Scientist: The starting design is a nanobody against a KTSC domain-containing protein from Acetobacter orientalis.

Target: MLFNTIVTRPLMISGSSVISSAEYDASILELTITFRRGQTYTYSGVSLKVAEGLEMATSPGAYYDARIRGHYTRS

Starting nanobody: QVQLQESGGGLVQAGGSLRLSCAVSGITVSLLSTYWYRQAPGKQRELVAIISSDGSTKYADSAKGRFTISRDNTKNTVYLQMDNLKPEDTAVYYCNAQRGSVPYWGQGTQVTVSS

With residues numbered sequentially along each chain, not by an antibody scheme, how does it sit?

Colleague: Every structure and binding outcome here is computed, not measured. In CDR1, the nanobody's Ser33 and Tyr35 hydrogen-bond to target Glu52. In CDR2, Ile50 and Lys58 rest on target Met12 and Met56, Ser56 also meets Met56, and Lys58 hydrogen-bonds to the target backbone. Gln98 in CDR3 lies against target Leu48. From the framework, Leu47 covers target Arg9 and Met12, and Trp105 meets target Ile6.

Scientist: What does serine 101 to arginine do? That CDR3 serine only grazes target Ala26, Ser27 and Leu29.

Colleague: Computed binding goes up, and this mutant becomes the parent, the design that further mutations build on. Arg101 hydrogen-bonds to the backbone of target Ser27 and lies against Leu29, probably because it is long enough to span the gap.

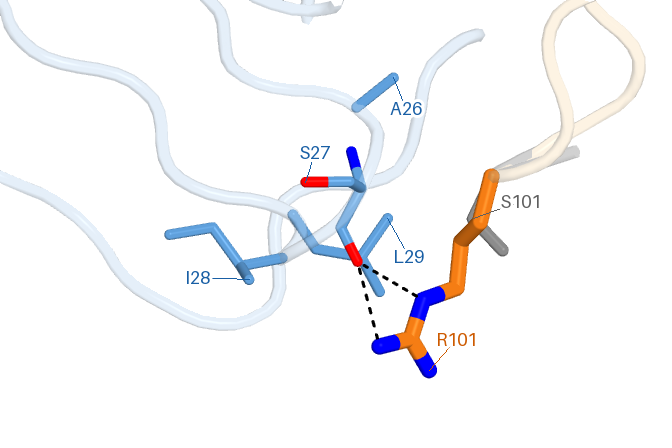
Serine 101 to arginine near target Ala26, Ser27 and Leu29, with the old side chain gray, the new one orange and target residues blue. Each close-up shows one of several predicted models, with close polar atoms joined by dashes; the description keeps to bonds found in a majority of the models.

Scientist: And isoleucine 50 to phenylalanine, where the isoleucine rests on target Met12 and Met56?

Colleague: Computed binding drops sharply, and no reliable pose emerges. Aromatic rings often suit methionine, but this space may be too tight for a rigid ring.

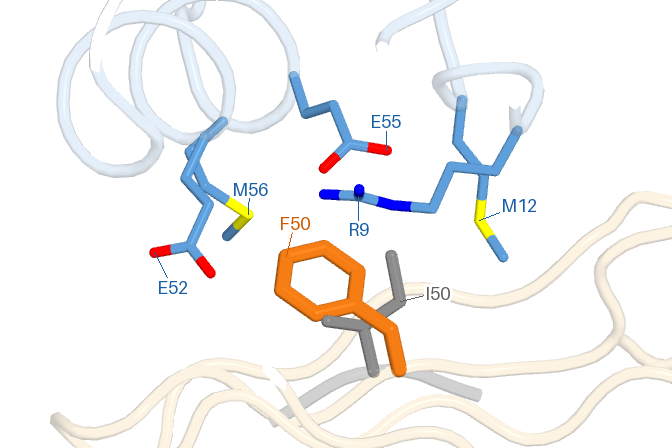
Isoleucine 50 to phenylalanine, with target Met12, Glu52, Glu55 and Met56.

Scientist: Take serine 33 to leucine, lysine 58 to glutamate and arginine 101 to glutamine together. The old residues hydrogen-bond, respectively, to target Glu52, the Met12 and Glu55 backbone, and the Ser27 backbone.

Colleague: Computed binding goes far down, with the placement uncertain. Neither leucine nor glutamate has a side-chain donor to keep those bonds, but the loss can't be assigned to any one mutation.

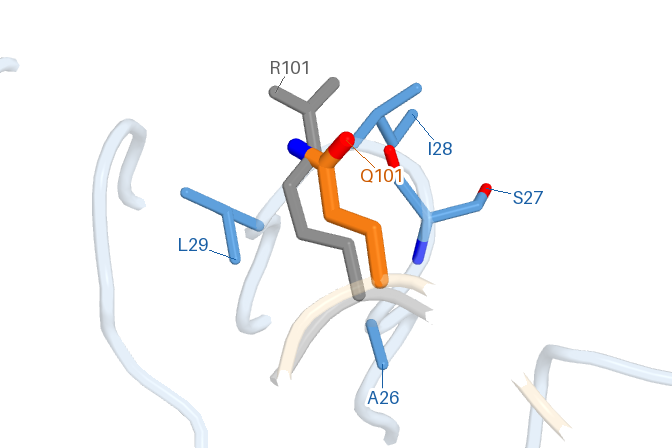
Arginine 101 to glutamine, laid onto the parent's pose beside target Ala26, Ser27 and Leu29.

Scientist: What about serine 56 to arginine, in CDR2 against target Met56?

Colleague: That raises computed binding and is carried forward. Arg56 still lies on Met56, while the contact with target Arg9 shifts from the nanobody's Leu47 to Tyr35. A longer side chain may cover the methionine better, and positive charge may suit the nearby target glutamates, though no salt bridge appears.

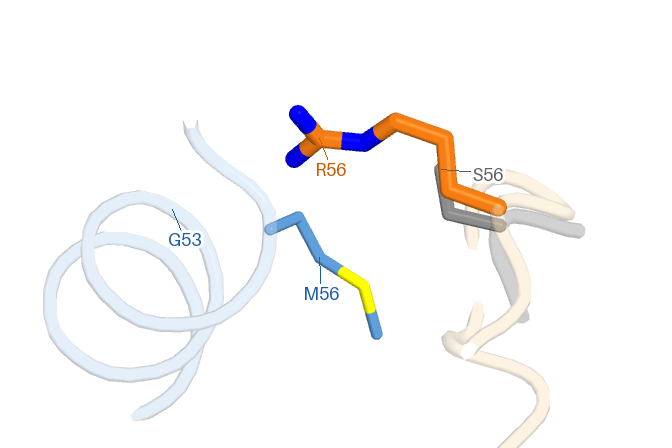
Serine 56 to arginine beside target Gly53 and Met56.

Scientist: Tyr35 now touches target Arg9 and hydrogen-bonds to Glu52. How does tyrosine 35 to glutamate fare?

Colleague: Computed binding falls steeply, and the complex has no dependable pose. Glutamate could in principle pair with Arg9, but it removes the ring and replaces a donor to Glu52 with a like charge, which likely costs more.

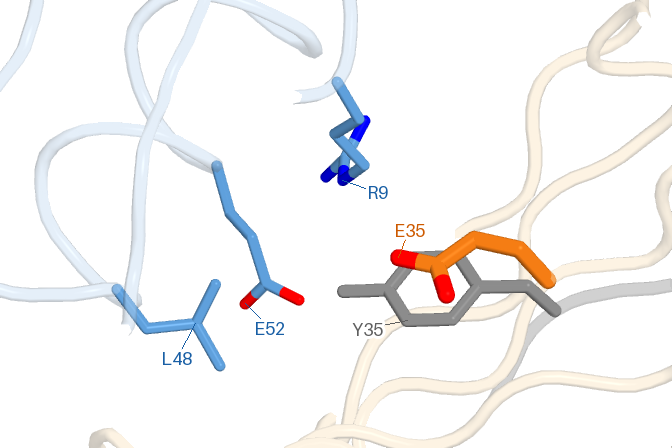
Tyrosine 35 to glutamate among target Arg9, Leu48 and Glu52.

Scientist: In CDR3, consider glutamine 98 to tyrosine, glycine 100 to tryptophan and arginine 101 to proline. Gln98 contacts target Ala26 and Leu48, Gly100 skims them, and Arg101 holds the Ser27 backbone.

Colleague: The result is a large fall in computed binding, without a trustworthy pose. The rings may crowd the site, and proline can't donate arginine's hydrogen bond, but their effects are entangled.

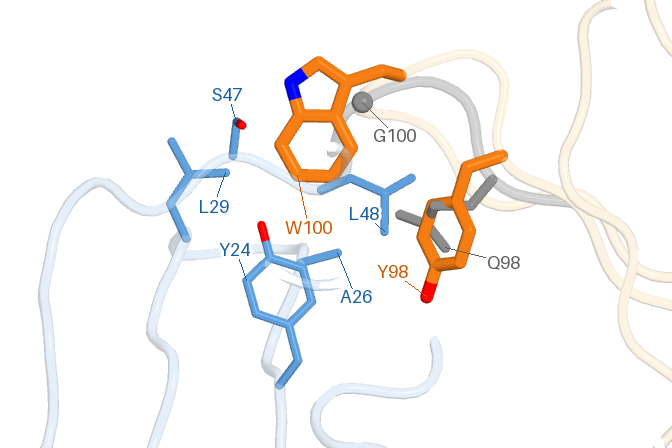
Glycine 100 to tryptophan and glutamine 98 to tyrosine, near target Ala26, Leu29 and Leu48.

Scientist: What if serine 52 to tyrosine comes with glutamine 98 to glutamate and glycine 100 to asparagine? The nanobody's Ser52 only brushes target Glu52 and Met56, and the others sit by target Ala26 and Leu48.

Colleague: Computed binding goes down a long way. Tyr52 meets target Glu52 and Met56 and hydrogen-bonds to Glu55, yet the nanobody's Ile50 and Lys58 lose Met56. Glu98 lets go of target Leu48, and Asn100 finds no lasting partner. The new contacts may come at the expense of better ones.

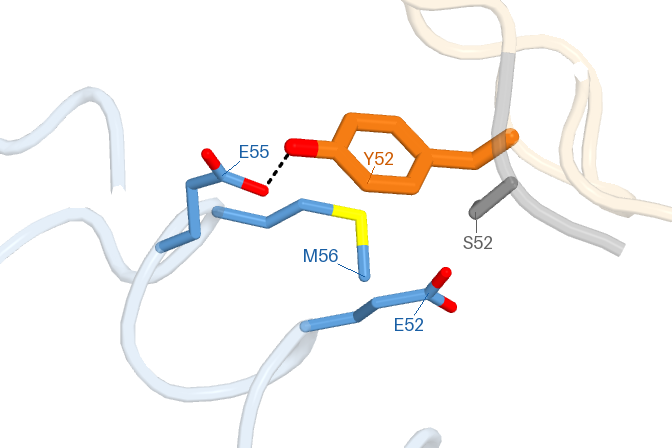
Serine 52 to tyrosine beside target Glu52, Glu55 and Met56.

Scientist: How about isoleucine 50 to proline, at the spot against target Met12 and Met56?

Colleague: Down goes computed binding. Pro50 still touches both methionines, so the contacts don't explain it. Proline lacks a backbone NH and may disturb the nanobody's strand.

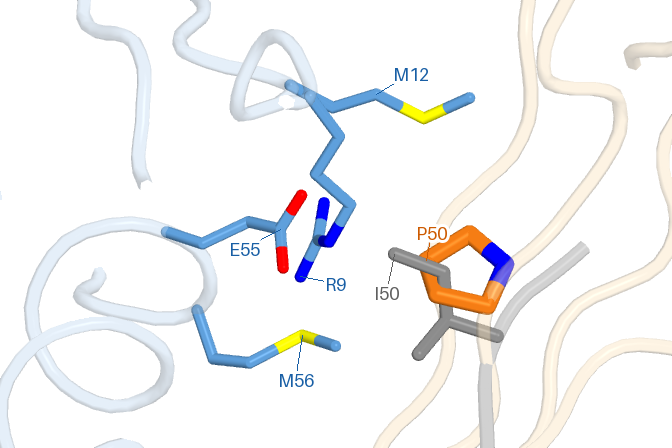
Isoleucine 50 to proline, with target Met12, Glu55 and Met56.

Scientist: And serine 33 to threonine with serine 52 to proline? The first serine hydrogen-bonds to target Glu52, and the second lightly touches Glu52 and Met56.

Colleague: Computed binding is much lower. Thr33 keeps the bond, and both new residues press against target Glu52, but the nanobody's Tyr35 loses its own bond to it. Crowding around that glutamate is plausible, though either mutation could be responsible.

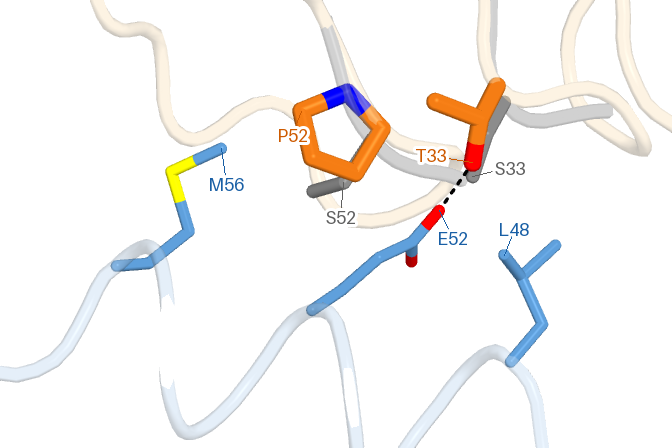
Serine 33 to threonine and serine 52 to proline, near target Leu48, Glu52 and Met56.

Scientist: What about serine 52 to threonine with valine 102 to aspartate? That serine skims target Glu52 and Met56, while the CDR3 valine has no regular partner.

Colleague: Computed binding goes up, and both mutations enter the parent. Thr52 settles against target Glu52 and Met56, and the nanobody's Ile50 gains target Glu55, though Trp105 loses target Ile6. Threonine's methyl may fill a small gap. Asp102 makes no persistent contact, but it could contribute indirectly.

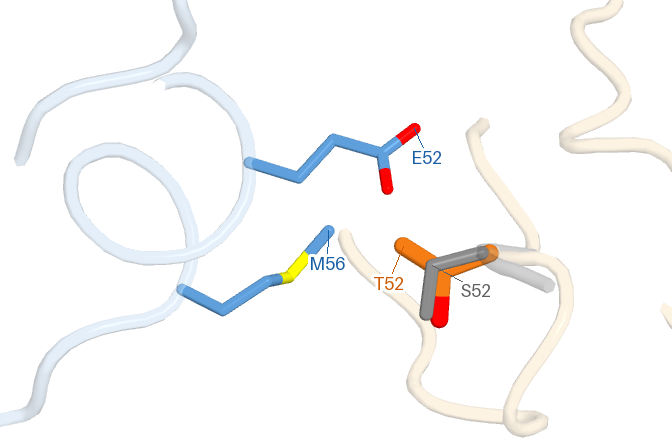
Serine 52 to threonine against target Glu52 and Met56.

Scientist: Suppose lysine 58 to alanine joins proline 103 to tyrosine. Lys58 now bonds to target Ser14 as well as the Met12 and Glu55 backbone, and CDR3's Pro103 rests on target Ile6.

Colleague: Computed binding plunges, leaving the pose unresolved. Alanine can supply neither lysine's hydrogen bonds nor its reach across the methionines, and replacing proline may also reshape CDR3.

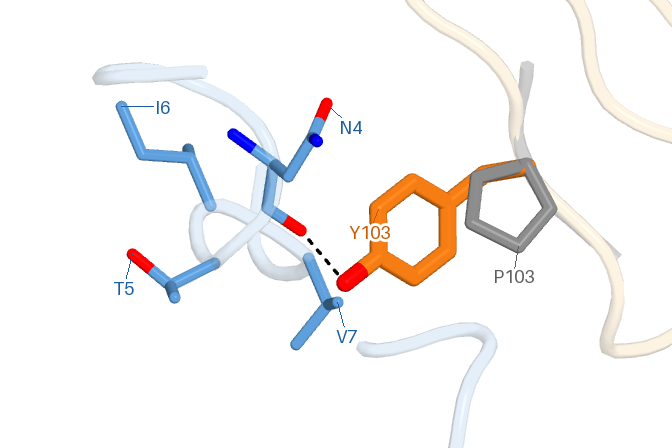
Proline 103 to tyrosine near target Asn4, Thr5, Ile6 and Val7.

Scientist: What does arginine 101 to proline do alone? The arginine lies along target Ala26, Ser27 and Leu29, bonding to the Ser27 backbone.

Colleague: It lowers computed binding. Pro101 only just reaches target Ala26 and Ser27, and both the hydrogen bond and the Leu29 contact vanish. That supports the idea that this position needs length and a donor.

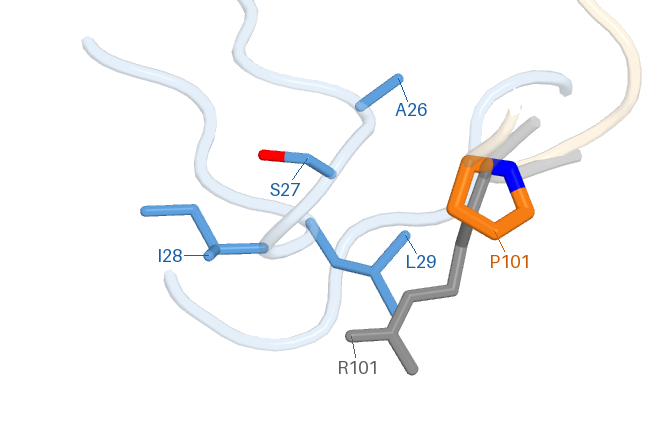
Arginine 101 to proline beside target Ala26, Ser27 and Leu29.

Scientist: And isoleucine 50 to tyrosine with lysine 58 to glutamate? Both old residues cover target Met12 and Met56, and the lysine adds its hydrogen bonds.

Colleague: Computed binding goes down heavily, with no convincing placement. The ring may crowd the site as phenylalanine seemed to, and glutamate would face backbone oxygens and the acidic target Glu55. Either might suffice.

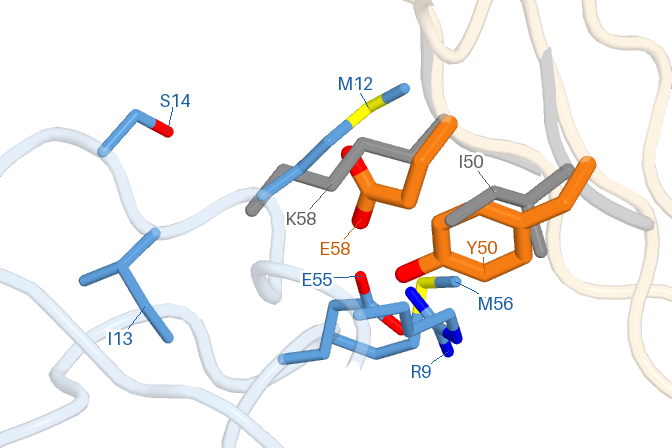
Lysine 58 to glutamate and isoleucine 50 to tyrosine, laid onto the parent's pose near target Met12, Ser14, Glu55 and Met56.

Scientist: Gln98 touches target Ala26 and Leu48. What happens with glutamine 98 to valine?

Colleague: Computed binding declines. Val98 keeps target Leu48 but loses Ala26, so it is probably too short to bridge them.

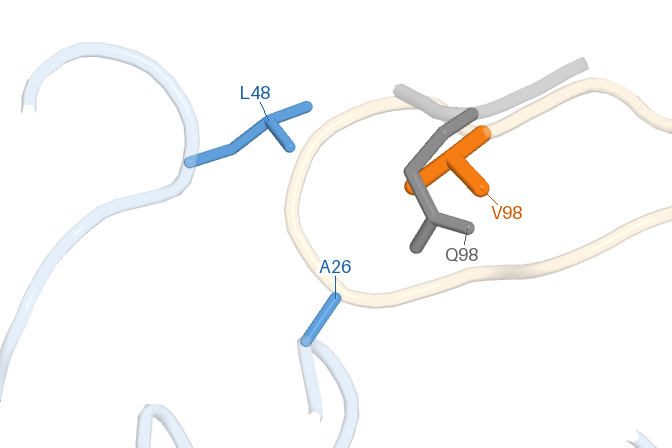
Glutamine 98 to valine, with target Ala26 and Leu48.

Scientist: How about serine 33 to glutamate, replacing a hydrogen-bond partner of target Glu52?

Colleague: This mutant's computed binding is far below the parent's. Glu33 touches target Leu48 and Glu52, but the hydrogen bond is gone, and like charges now sit close together and probably repel.

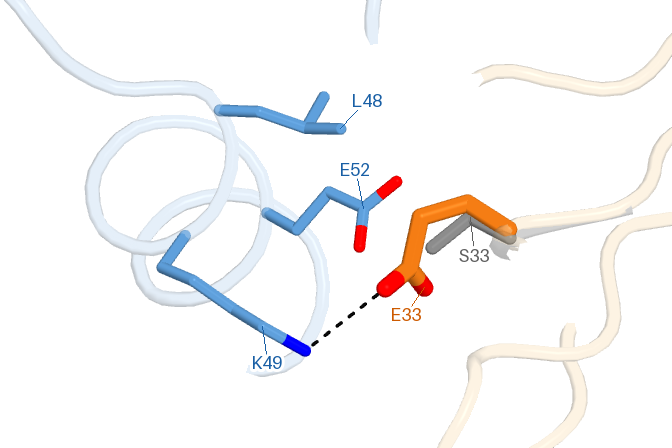
Serine 33 to glutamate near target Leu48, Lys49 and Glu52.

Scientist: What of threonine 52 to asparagine with threonine 57 to tryptophan? Thr52 rests on target Glu52 and Met56, and Thr57 just grazes Met56.

Colleague: Computed binding stays about level, so the parent stands. Asn52 keeps only target Glu52, the nanobody's Ile50 loses target Glu55, and Trp57 remains at the fringe. Those lost contacts seem dispensable, unless the mutations offset each other.

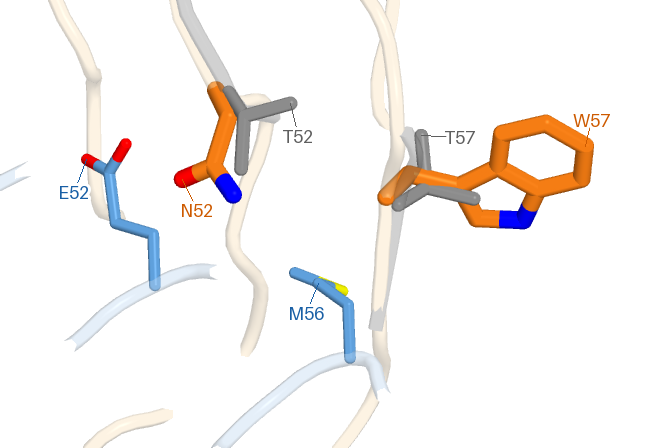
Threonine 52 to asparagine and threonine 57 to tryptophan, beside target Glu52 and Met56.

Scientist: Take isoleucine 50 to lysine, tyrosine 59 to leucine and glutamine 98 to leucine. Ile50 contacts target Met12, Glu55 and Met56, Tyr59 brushes Met12, and Gln98 meets Ala26 and Leu48.

Colleague: Computed binding goes up, and this mutant becomes the parent. Lys50 trades the methionines for salt bridges to target Glu52 and Glu55. Leu98 keeps target Ala26 and Leu48 and adds Arg9, while Leu59 stays peripheral. In the framework, Tyr37 and Arg45 gain target Ile6, and Leu47 gains target Pro10. A flexible cation between glutamates is an appealing explanation, but no mutation is isolated here.

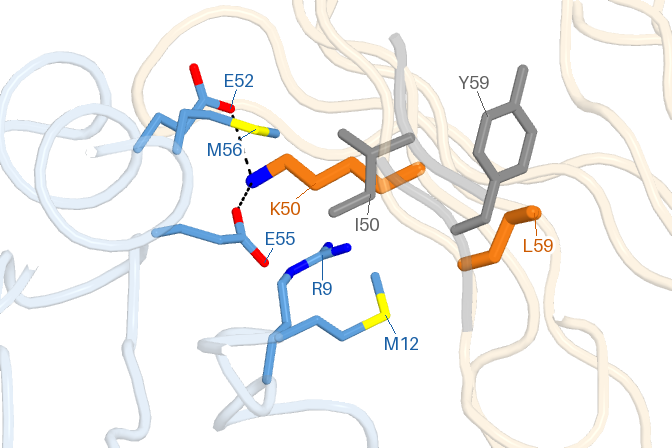
Isoleucine 50 to lysine and tyrosine 59 to leucine, with target Met12, Glu52, Glu55 and Met56.

Scientist: And leucine 59 to valine, where the leucine hardly reaches target Met12?

Colleague: Computed binding is essentially unchanged, and the parent keeps leucine. Val59 is just as marginal against Met12, which suggests this side chain does little at the interface.

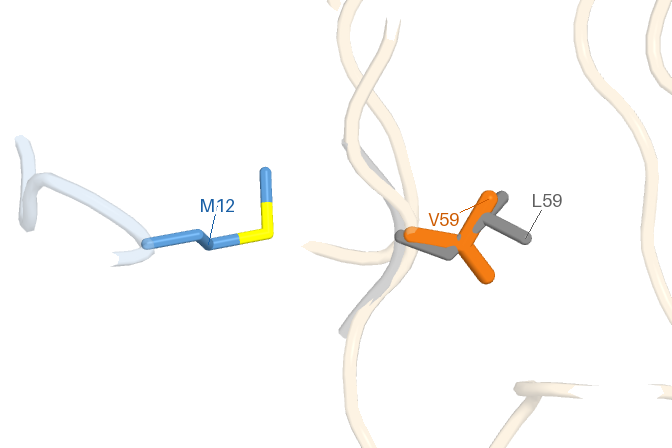
Leucine 59 to valine near target Met12.

Scientist: Which design comes out best overall?

Colleague: The one carrying Lys50, Thr52, Arg56, Leu59, Leu98, Arg101 and Asp102. Its computed binding is far above the starting design's, and its interface is predicted with confidence.

Final nanobody: QVQLQESGGGLVQAGGSLRLSCAVSGITVSLLSTYWYRQAPGKQRELVAKITSDGRTKLADSAKGRFTISRDNTKNTVYLQMDNLKPEDTAVYYCNALRGRDPYWGQGTQVTVSS

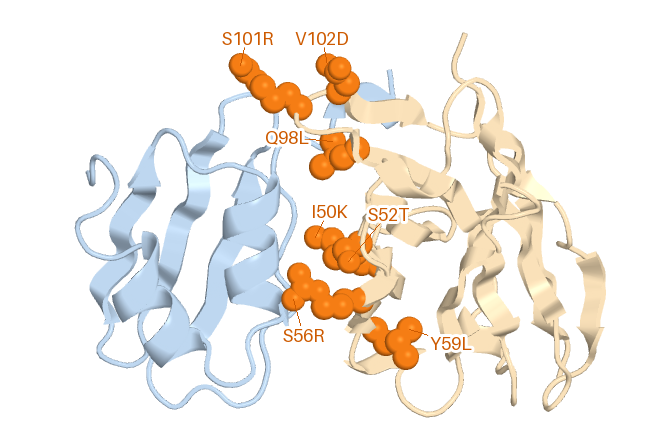
The whole final complex, with the target pale blue, the nanobody pale orange and side chains that differ from the start as orange spheres.

Scientist: So what does this target want from a binder?

Colleague: The predictions favor hydrogen-bond donors and positive charge facing the target's helix at Glu52, Glu55 and Met56. On the nanobody, that means a small serine at 33, lysine at 50 for the salt bridges, arginine at 56 over the methionine, and lysine at 58 reaching target Ser14 and the Met12 and Glu55 backbone. Position 52 accommodates a modest polar residue such as threonine.

In CDR3, they favor arginine at 101 for the target's Ser27 backbone and Leu29, and a side chain at 98, such as leucine, that spans target Ala26 and Leu48. Tyr35 rests on target Arg9, while the framework's Tyr37, Arg45, Leu47, Tyr94 and Trp105 together cover target Phe3, Ile6, Pro10 and Met12.

They disfavor glutamate at nanobody positions 33 and 35, an aromatic ring or proline at 50, valine at 98 and proline at 101. Every mutant lacking Lys58 also has far lower computed binding, although each carries other mutations, so that lysine is safest left in place.